Target, an HTH HARE-type domain-containing protein from Paenibacillus: MLTVQQAAETLLKEFNQPLSSKELAKLIIDRNLVSSSAKEPELSFAQTLERNIRMNSGNNPRLEFVQTSSGRKITLPSIQTRITNTNDSSVTEEITIRLPKSIINKINIINQINNNSTTCSIEDTIIFLLKKGILTSAPEILNQLKHELEDSLDL

Starting design, an 88-residue minibinder: HHLSPAERREQEIAELQFYIWIVRMEIDKLQNAYAETQRDLRAAQNAANKDKDWIYILKNILREIQAEINLLRMLLRWLQRKLRAAQS

Computed backbone of the complex, before any changes:
Amino acid sequence: MLTVQQAAETLLKEFNQPLSSKELAKLIIDRNLVSSSAKEPELSFAQTLERNIRMNSGNNPRLEFVQTSSGRKITLPSIQTRITNTNDSSVTEEITIRLPKSIINKINIINQINNNSTTCSIEDTIIFLLKKGILTSAPEILNQLKHELEDSLDL
Amino acid sequence: HHLSPAERREQEIAELQFYIWIVRMEIDKLQNAYAETQRDLRAAQNAANKDKDWIYILKNILREIQAEINLLRMLLRWLQRKLRAAQS
Repeated sequence: MLTVQQAAETLLKEFNQPLSSKELAKLIIDRNLVSSSAKEPELSFAQTLERNIRMNSGNNPRLEFVQTSSGRKITLPSIQTRITNTNDSSVTEEITIRLPKSIINKINIINQINNNSTTCSIEDTIIFLLKKGILTSAPEILNQLKHELEDSLDL
Repeated sequence: HHLSPAERREQEIAELQFYIWIVRMEIDKLQNAYAETQRDLRAAQNAANKDKDWIYILKNILREIQAEINLLRMLLRWLQRKLRAAQS
């Protein structure tokens, strides 16, 4: 039995193209991929797909929006290559680290991918990867903090 | 490696500041998601052929986003109180 997220992943791989939440929900129903006790399961599936992306919940697997000519659709994650403008403080500190060669090779490949769409330095790529890595821990940290809050309130 | 009491307090302060940063970033992301979903809802309500199911979904998601923002604001105030206690 599949989750809504797993069913969507399967369908996106099969069709090899982005699909809307409505299209995915209809296919999930038509193929009986997910069991549901909801009164309107197709509507519930579409809502779950939309909610999980918009609220950054549902990470097994994670899904993303992509803009297409026929509207915004859902697709599988790709390597994020765009360097966003950061407004972090101008205070910097220089460190020197040694990295395994295999890690350096992967960073270089990612930097080459980044330069296909946007000119960026190797430093920009490293900062992007470090920031993304830090933020990858956020859902677990938030879940832990929510549990601590509940405990402090006797819930 | 053992930390002195002063070093433990400094580590706790840094950890709380990091958690506050995480919570604030998540609130900001949800506020942006709320605004985007509002725009989608307005577009759906202004469409010539209104999709009532789509409108229903968007309204539900707006409520869910707001509820999450409210919870995170409570968490933020709780963390800020802990930070003030650690700094005193």

The site was mostly helical and had two parts. One was largely polar and included target K22, Q47, E50, R51, R54 and R72, alongside nonpolar L43 and M55. The other was largely hydrophobic and ran from target I134 to L149. The binder met both with two helices joined by a loop.

All structures were modeled, and every effect on binding is a prediction rather than a measurement. Each variant was built from and compared with the parent, meaning the best design up to that point. Edits always refer to binder positions.

## Variant 1: E26L + I61E

Binder E26, in the first helix, rested against target L142, and I61, in the second, lay against target E50, R51 and R54. Predicted binding was greatly diminished by the two edits, and the starting design remained the parent.

The variant could not be placed reliably on the target, so its contacts were unknown. A carboxylate at 61 may have been repelled by target E50 or poorly solvated in the interface, but the effect of E26L could not be separated out.

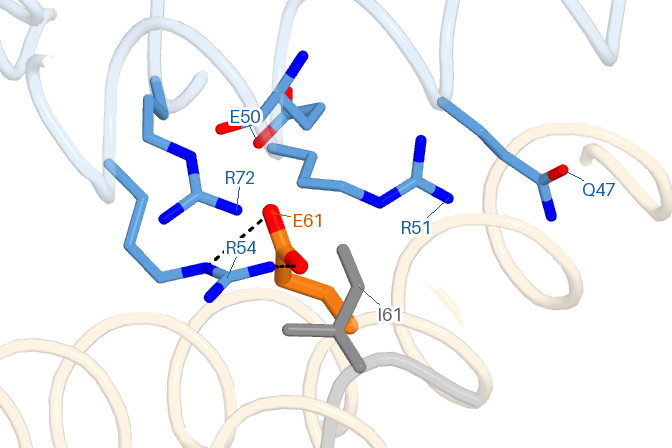
I61E near target E50, R51 and R54, with the old side chain in gray, the new one in orange and target residues in blue. Throughout, dashed lines are the polar contacts of just the one model drawn; some don't hold up in repeat predictions, and the text doesn't count them.

## Variant 2: D53W + W54Y

Early in the second helix, binder D53 touched target L43 and sat near the like charge of target E40, while W54 leaned on target E50. Predicted binding after the edits was on par with that of the parent, and they were not retained.

W53 spread across target K22, E42, L43 and A46. Y54 kept the contact with target E50 and added a hydrogen bond to target R54. This end of the helix apparently tolerated aromatic residues, although the contacts did not explain why a broader interface brought no gain.

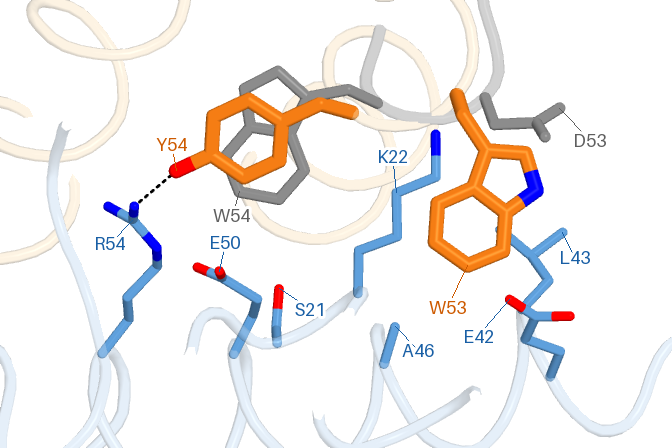
D53W + W54Y with target K22, E42, L43, A46, E50 and R54.

## Variant 3: Y19W + L58D

Binder Y19 lay against target I141 and L145, and L58 only grazed target R54. Following the edits, the binder was predicted to bind more weakly, and the parent was kept.

W19 made the same contacts as the tyrosine. D58 formed a salt bridge with target R72 but sat close to acidic target E50, and binder E36 lost its own bridge to that arginine. The new charge may therefore have traded one bridge for another while adding repulsion, although a cost from the larger ring was not excluded.

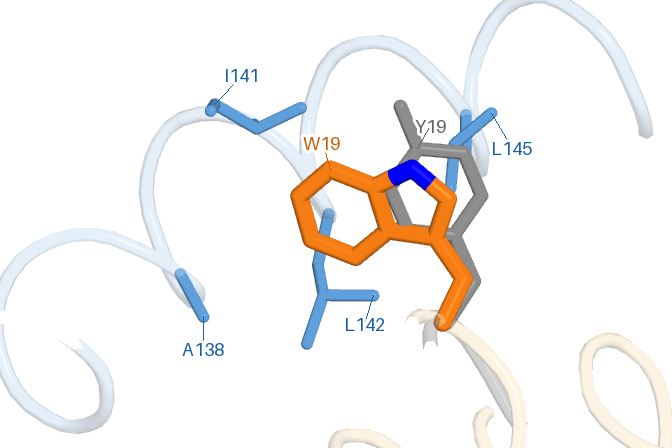
Y19W with target A138, I141, L142 and L145.

## Variant 4: Y19Q + K29F

In the first helix, binder Y19 touched target I141 and L145, whereas K29 had no persistent partner on the target. The predicted effect of the edits was improved target engagement, and this variant became the parent.

Q19 retained only target L145, and binder W21 lost its contact with target L135. F29, however, settled against target M55 and N56. A ring covering the methionine plausibly buried nonpolar surface that the flexible, charged lysine had left open, though neither edit was tested alone.

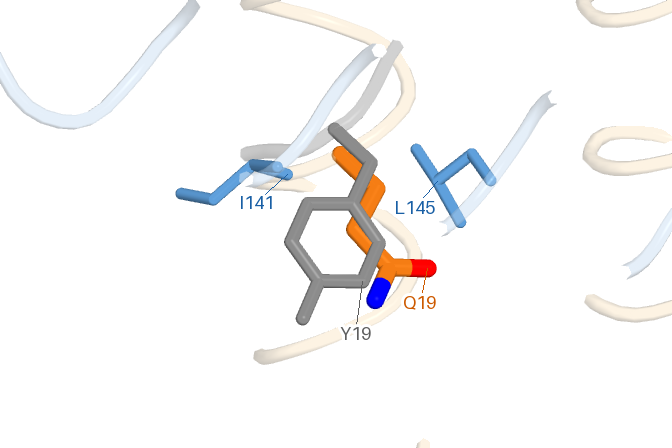
Y19Q with target I141 and L145.

## Variant 5: V23N + D51L

Binder V23 was in marginal contact with target L142 and L145, and D51, in the loop, lightly touched target K22. Binding was predicted to be sharply reduced by the edits, which were discarded.

No dependable binding arrangement emerged. Asparagine put a polar group beside two leucines, and leucine removed a charge complementary to the lysine. Either could have mattered, as could changes to the binder's own fold.

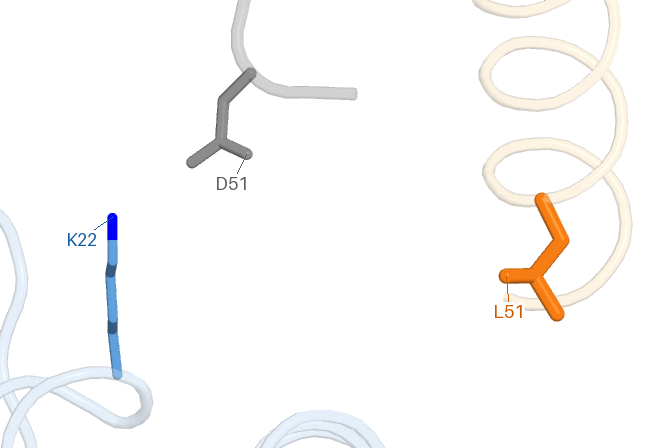
D51L near target K22, with the variant overlaid on the parent's pose.

## Variant 6: A33P + I57M

Binder A33, within the first helix, just reached target R54, and I57 was seated against target L43, A46 and Q47. Predicted binding after the edits was far worse than that of the parent, which was retained.

P33 pressed against target R54, while M57 shifted to target Q47 and E50, leaving L43 and A46. Binder F29 lost target M55 and N56, and binder Y56 lost target L43. Proline lacks the backbone hydrogen-bond donor that a helix needs, so it may have distorted the segment carrying F29, in addition to any poorer fit at 57.

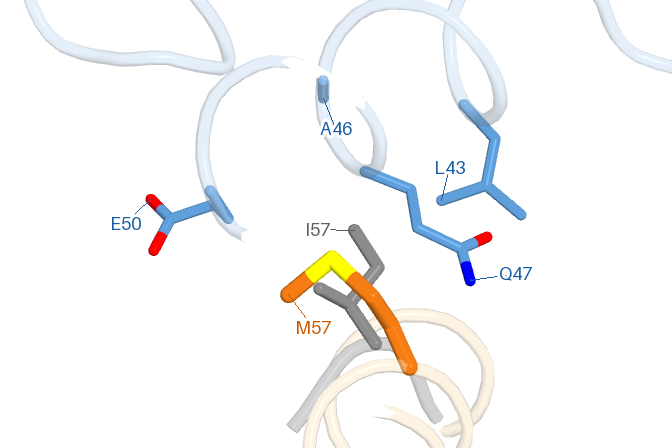
I57M with target L43, A46, Q47 and E50.

## Variant 7: F18Y + M25F

Binder F18 touched target I141, and M25, two turns further along the first helix, made no lasting contact with the target. Following the edits, the binder was predicted to bind more strongly, and both were carried into the new parent.

Y18 kept the contact with target I141, and F25 covered target I134 and L135. Binder F29 now also reached target L135, although I22 lost target A138. The two phenylalanines appeared to form a continuous nonpolar surface over the leucine. This was the likelier source of the gain, but the tyrosine may have contributed.

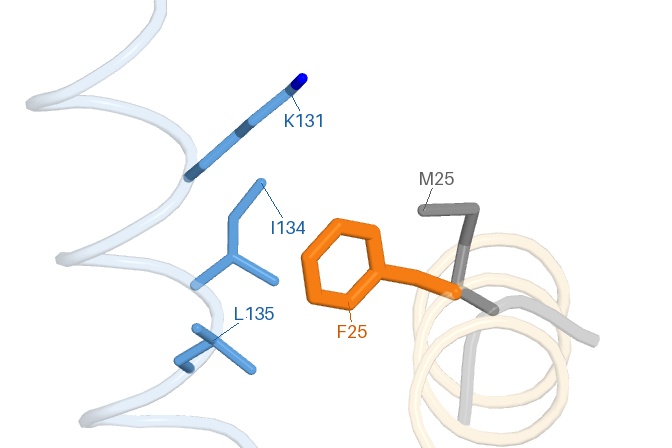
M25F with target K131, I134 and L135.

## Variant 8: F29I + L75G

Binder F29 spanned target M55, N56 and L135, and L75, late in the second helix, lay against target L145 and L149. Predicted target engagement was reduced relative to the parent, so the edits were dropped.

I29 no longer held any target residue, and G75 scarcely reached the two leucines. Binder F25 also lost target L135, and Q19 lost target L145, which binder W78 picked up. Isoleucine was probably too short to replace the ring, while glycine both removed nonpolar bulk and may have loosened the helix.

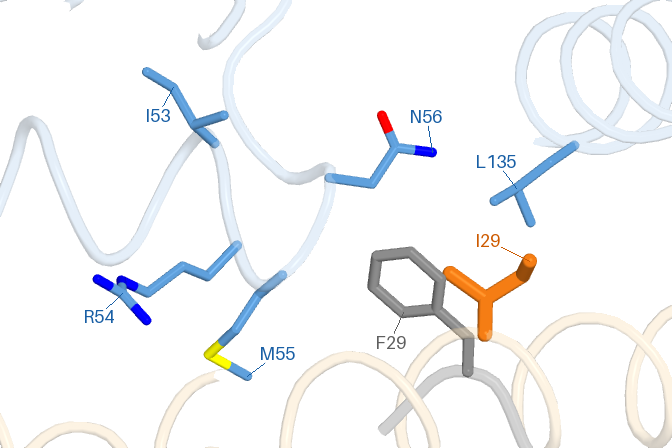
F29I with target R54, M55, N56 and L135.

## Variant 9: E26M + L30E

Binder E26 touched target L142 and, in this parent, hydrogen-bonded to target N56, while L30 rested on target M55. Predicted binding was greatly diminished by the edits, and the parent stood.

M26 contacted target L135, A138 and L142 but gave up the hydrogen bond. E30 left the methionine for a salt bridge with target R54. Binder F29 also moved from target M55 and N56 to R54, and binder E36 lost its bridge to target R72. The new interactions apparently failed to compensate for the disruption around target M55 and N56.

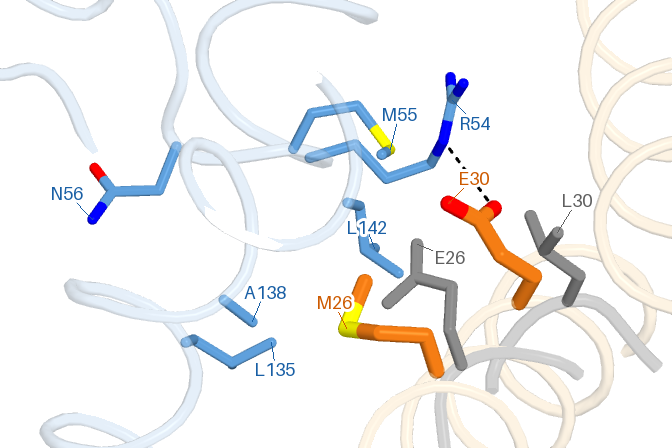
E26M + L30E with target R54, M55, N56, L135, A138 and L142.

## Variant 10: E64K + L71Q

In the second helix, binder E64 formed a salt bridge with target R51 and also touched target M55, while L71 lay against target K146. After the edits, predicted binding was much poorer than that of the parent, and neither was kept.

The model gave no trustworthy placement. Lysine at 64 would have faced an arginine, turning attraction into repulsion. Glutamine may also have been a poorer partner than leucine for the hydrocarbon part of target K146.

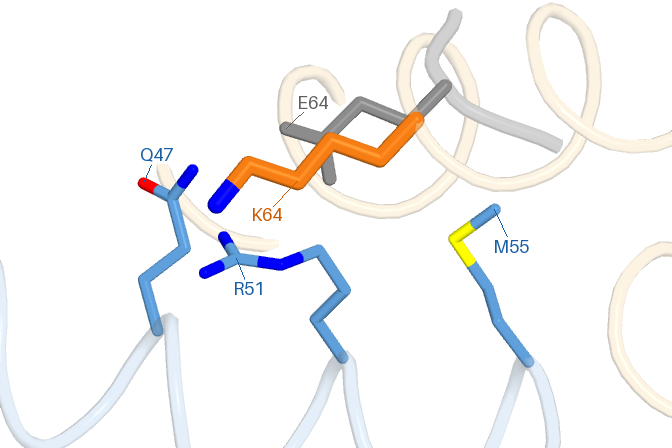
E64K near target Q47, R51 and M55, with the variant superimposed on the parent's pose.

## Variant 11: F29V + I61V

Binder F29 contacted target M55, N56 and L135, and I61 contacted target E50, R51 and R54. Following the edits, the binder was expected to bind more weakly, and the parent was unchanged.

V29 had no consistent target contact, and V61 retained only target R51. Both edits kept the side chain nonpolar but made it smaller, which suggested that reach mattered as well as hydrophobicity. The result at 29 resembled that with isoleucine, although the cost could not be divided between the two positions.

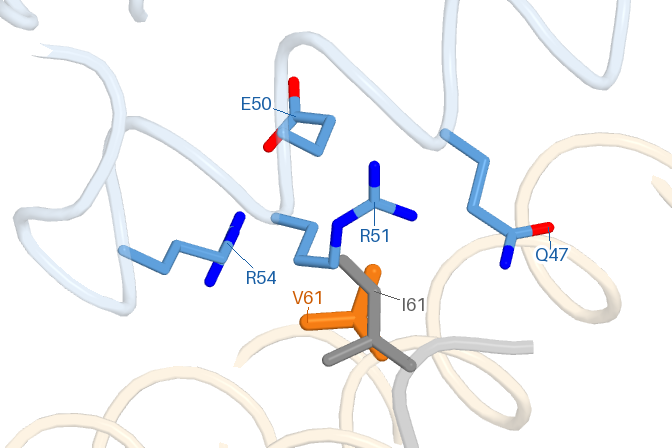
I61V with target Q47, E50, R51 and R54.

## Variant 12: I65Y + L71E

Binder I65 rested against target M55, and L71 against target K146. Computed target engagement fell far below that of the parent, and the edits were set aside.

Y65 touched target R51 and M55 and hydrogen-bonded to the R51 backbone, while E71 added a salt bridge to target K146. Nearby, binder I61 lost target R54 and binder E68 lost target M55. The bulky tyrosine may have displaced its neighbors, or position 71 may have needed a nonpolar residue, as the glutamine variant also hinted.

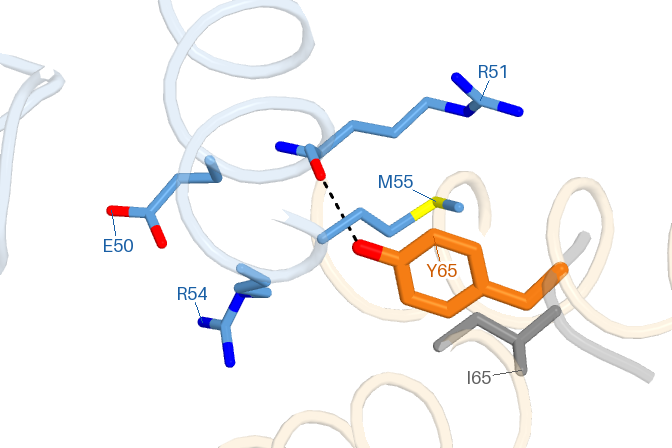
I65Y with target E50, R51, R54 and M55.

## Variant 13: L58T + E68I

Binder L58 brushed target R54, and E68 touched target M55 while forming a salt bridge with target K146. The edits were predicted to weaken binding greatly and were not adopted.

T58 made no regular target contact, and I68 kept the methionine but lost the bridge. These modest changes did not readily explain so large a drop. Both new residues were beta-branched, with lower helix propensity than those they replaced, and L58 may have supported the binder's own fold.

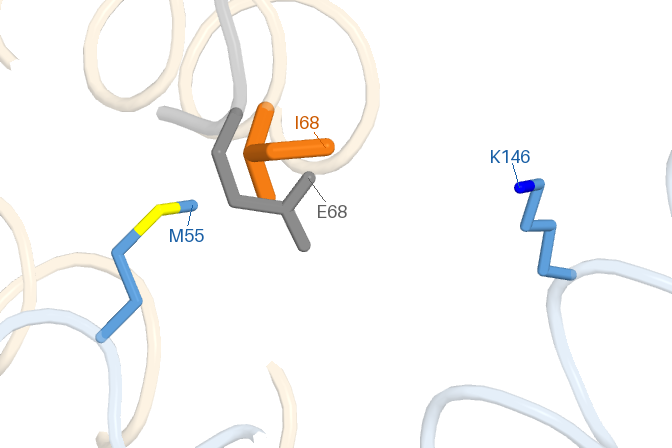
E68I with target M55 and K146.

## Variant 14: D40N + L58F

Binder D40, in the first helix, formed salt bridges with both target R54 and R72, and L58 lay at the edge of contact with target R54. Predicted binding after the edits was far worse than that of the parent, which stayed in place.

The variant's position on the target was too uncertain to assign contacts. Asparagine preserved the shape of aspartate but removed the charge that suited the two arginines. Phenylalanine may also have crowded position 58, where replacements of leucine had twice before accompanied a predicted loss.

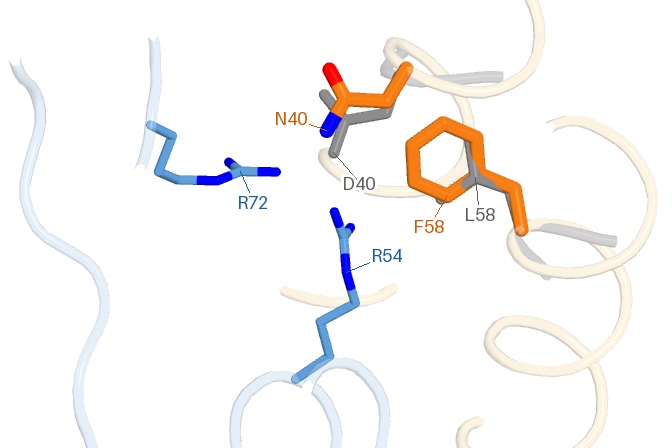
D40N + L58F near target R54 and R72, with the variant laid over the parent's pose.

## Variant 15: E68G + L72M

Binder E68 contacted target M55 and paired with the charge of target K146, while L72 only skimmed target L142 and K146. Following the edits, the binder was predicted to bind about as strongly as before, and the parent was retained.

G68 lost both interactions, and M72 came to lie against target K146. Either the salt bridge contributed little or the methionine made up for it. Loss of that bridge alone was thus an unlikely explanation for the large drop with L58T + E68I.

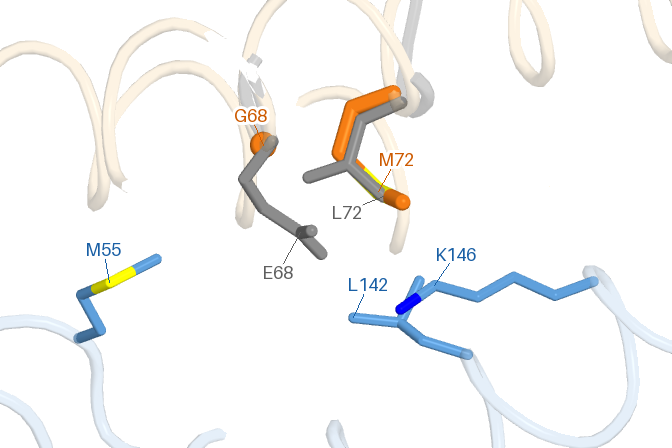
E68G + L72M with target M55, L142 and K146.

## Variant 16: D51R + I57L

Binder D51 formed a salt bridge from the loop to target K22 in this parent, and I57 fitted against target L43, A46 and Q47. Predicted target engagement was greatly reduced, and the edits were rejected.

No well-defined complex was obtained. Arginine would have brought a positive charge next to the lysine, and leucine, though the same size as isoleucine, branches differently. Each position had now been edited in two variants with large predicted losses, but never alone.

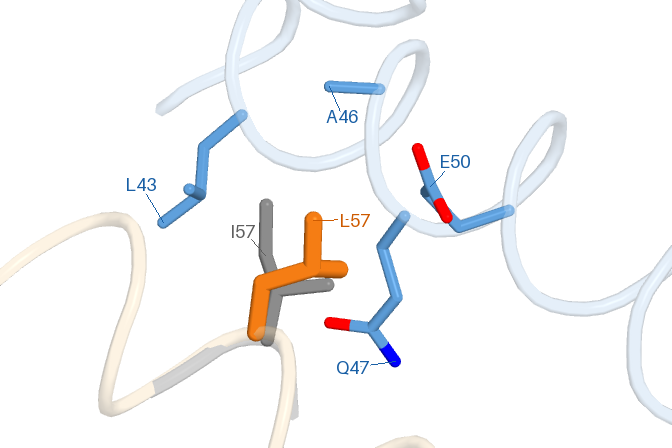
I57L near target L43, A46, Q47 and E50, with the variant overlaid on the parent's pose.

## Variant 17: A33G + L71F

Binder A33 made slight contact with target R54, and L71 leaned on target K146. Predicted binding was essentially unaffected by the edits, and the parent was kept.

G33 remained in marginal contact with the arginine, while F71 kept target K146 and added target L149. Together with the glutamine and glutamate variants, this was consistent with position 71 preferring a nonpolar side chain, with no evident benefit from extra size. The tolerance of glycine suggested that the alanine methyl group was not essential at 33.

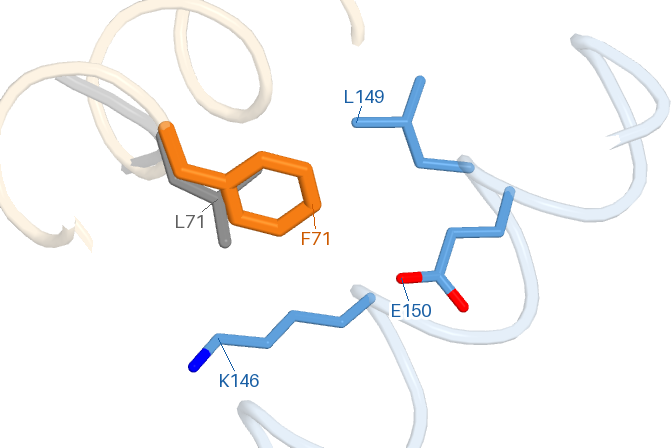
L71F with target K146, L149 and E150.

## Variant 18: F25M + F29K

These edits restored two starting residues. Binder F25 covered target I134 and L135, and F29 touched target M55, N56 and L135. Predicted binding after the edits was worse than that of the parent, which was retained.

M25 had no stable target contact, and K29 only grazed target L135. Binder Y18 gained target I134 and I22 gained target A138, evidently without making up the loss. Because Y18 and Q19 were still present, the comparison supported a contribution from the two phenylalanines as a pair.

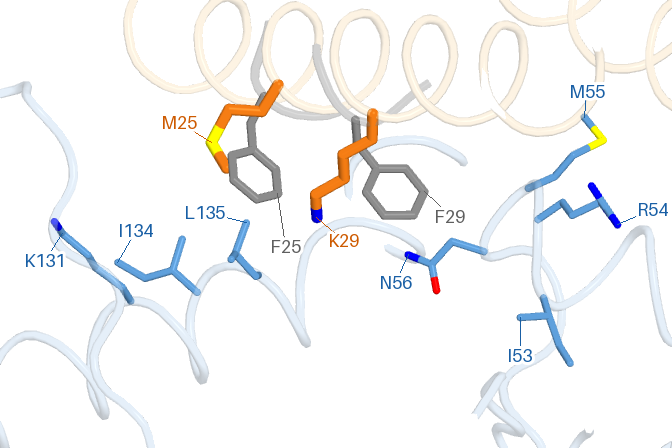
F25M + F29K with target M55, N56, I134 and L135.

## Final design and requirements of the site

The best design was variant 7, which carried F18Y + Y19Q + M25F + K29F. It was predicted to bind far better than the starting design, and its interface was modeled with confidence.

Final sequence: HHLSPAERREQEIAELQYQIWIVRFEIDFLQNAYAETQRDLRAAQNAANKDKDWIYILKNILREIQAEINLLRMLLRWLQRKLRAAQS

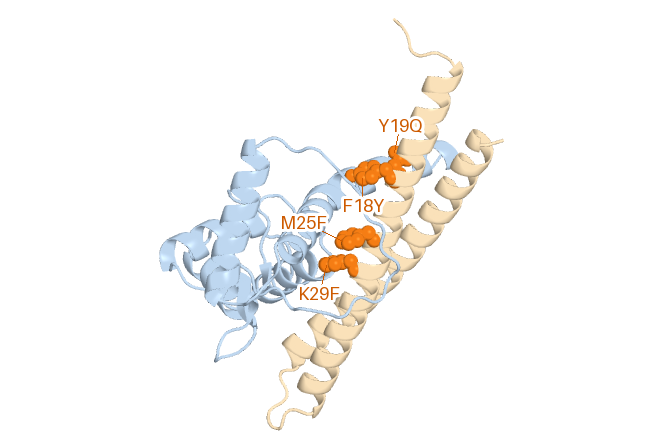
The final complex, with the target in pale blue, the binder in pale orange and side chains that differ from the start as orange spheres.

The predictions most clearly favored aromatic side chains at binder positions 25 and 29, covering target I134, L135, M55 and N56. Smaller aliphatic residues at 29 did not reach that surface. Since edits came in pairs, the other preferences were less certain. The favored design kept nonpolar L30 and I65 on target M55, isoleucines at 57 and 61 along the target helix from L43 to R54, a nonpolar residue at 71 beside target K146, and L75 on target L145 and L149. Binder I22, M74, W78 and L79 added hydrophobic contact but were never edited.

The predictions also favored acidic residues facing the target's basic ones: binder D40 at target R54 and R72, D51 at target K22, and E64 at target R51. Retaining binder E26, which hydrogen-bonded to target N56, and L58 was favored too, whereas positions 53, 54, 68 and 72 tolerated some change. The changes to avoid, on this evidence, were charge reversals, proline within a helix, shrinking well-packed side chains, and replacing nonpolar residues with acidic ones, which accompanied weaker predicted binding even when a new salt bridge formed.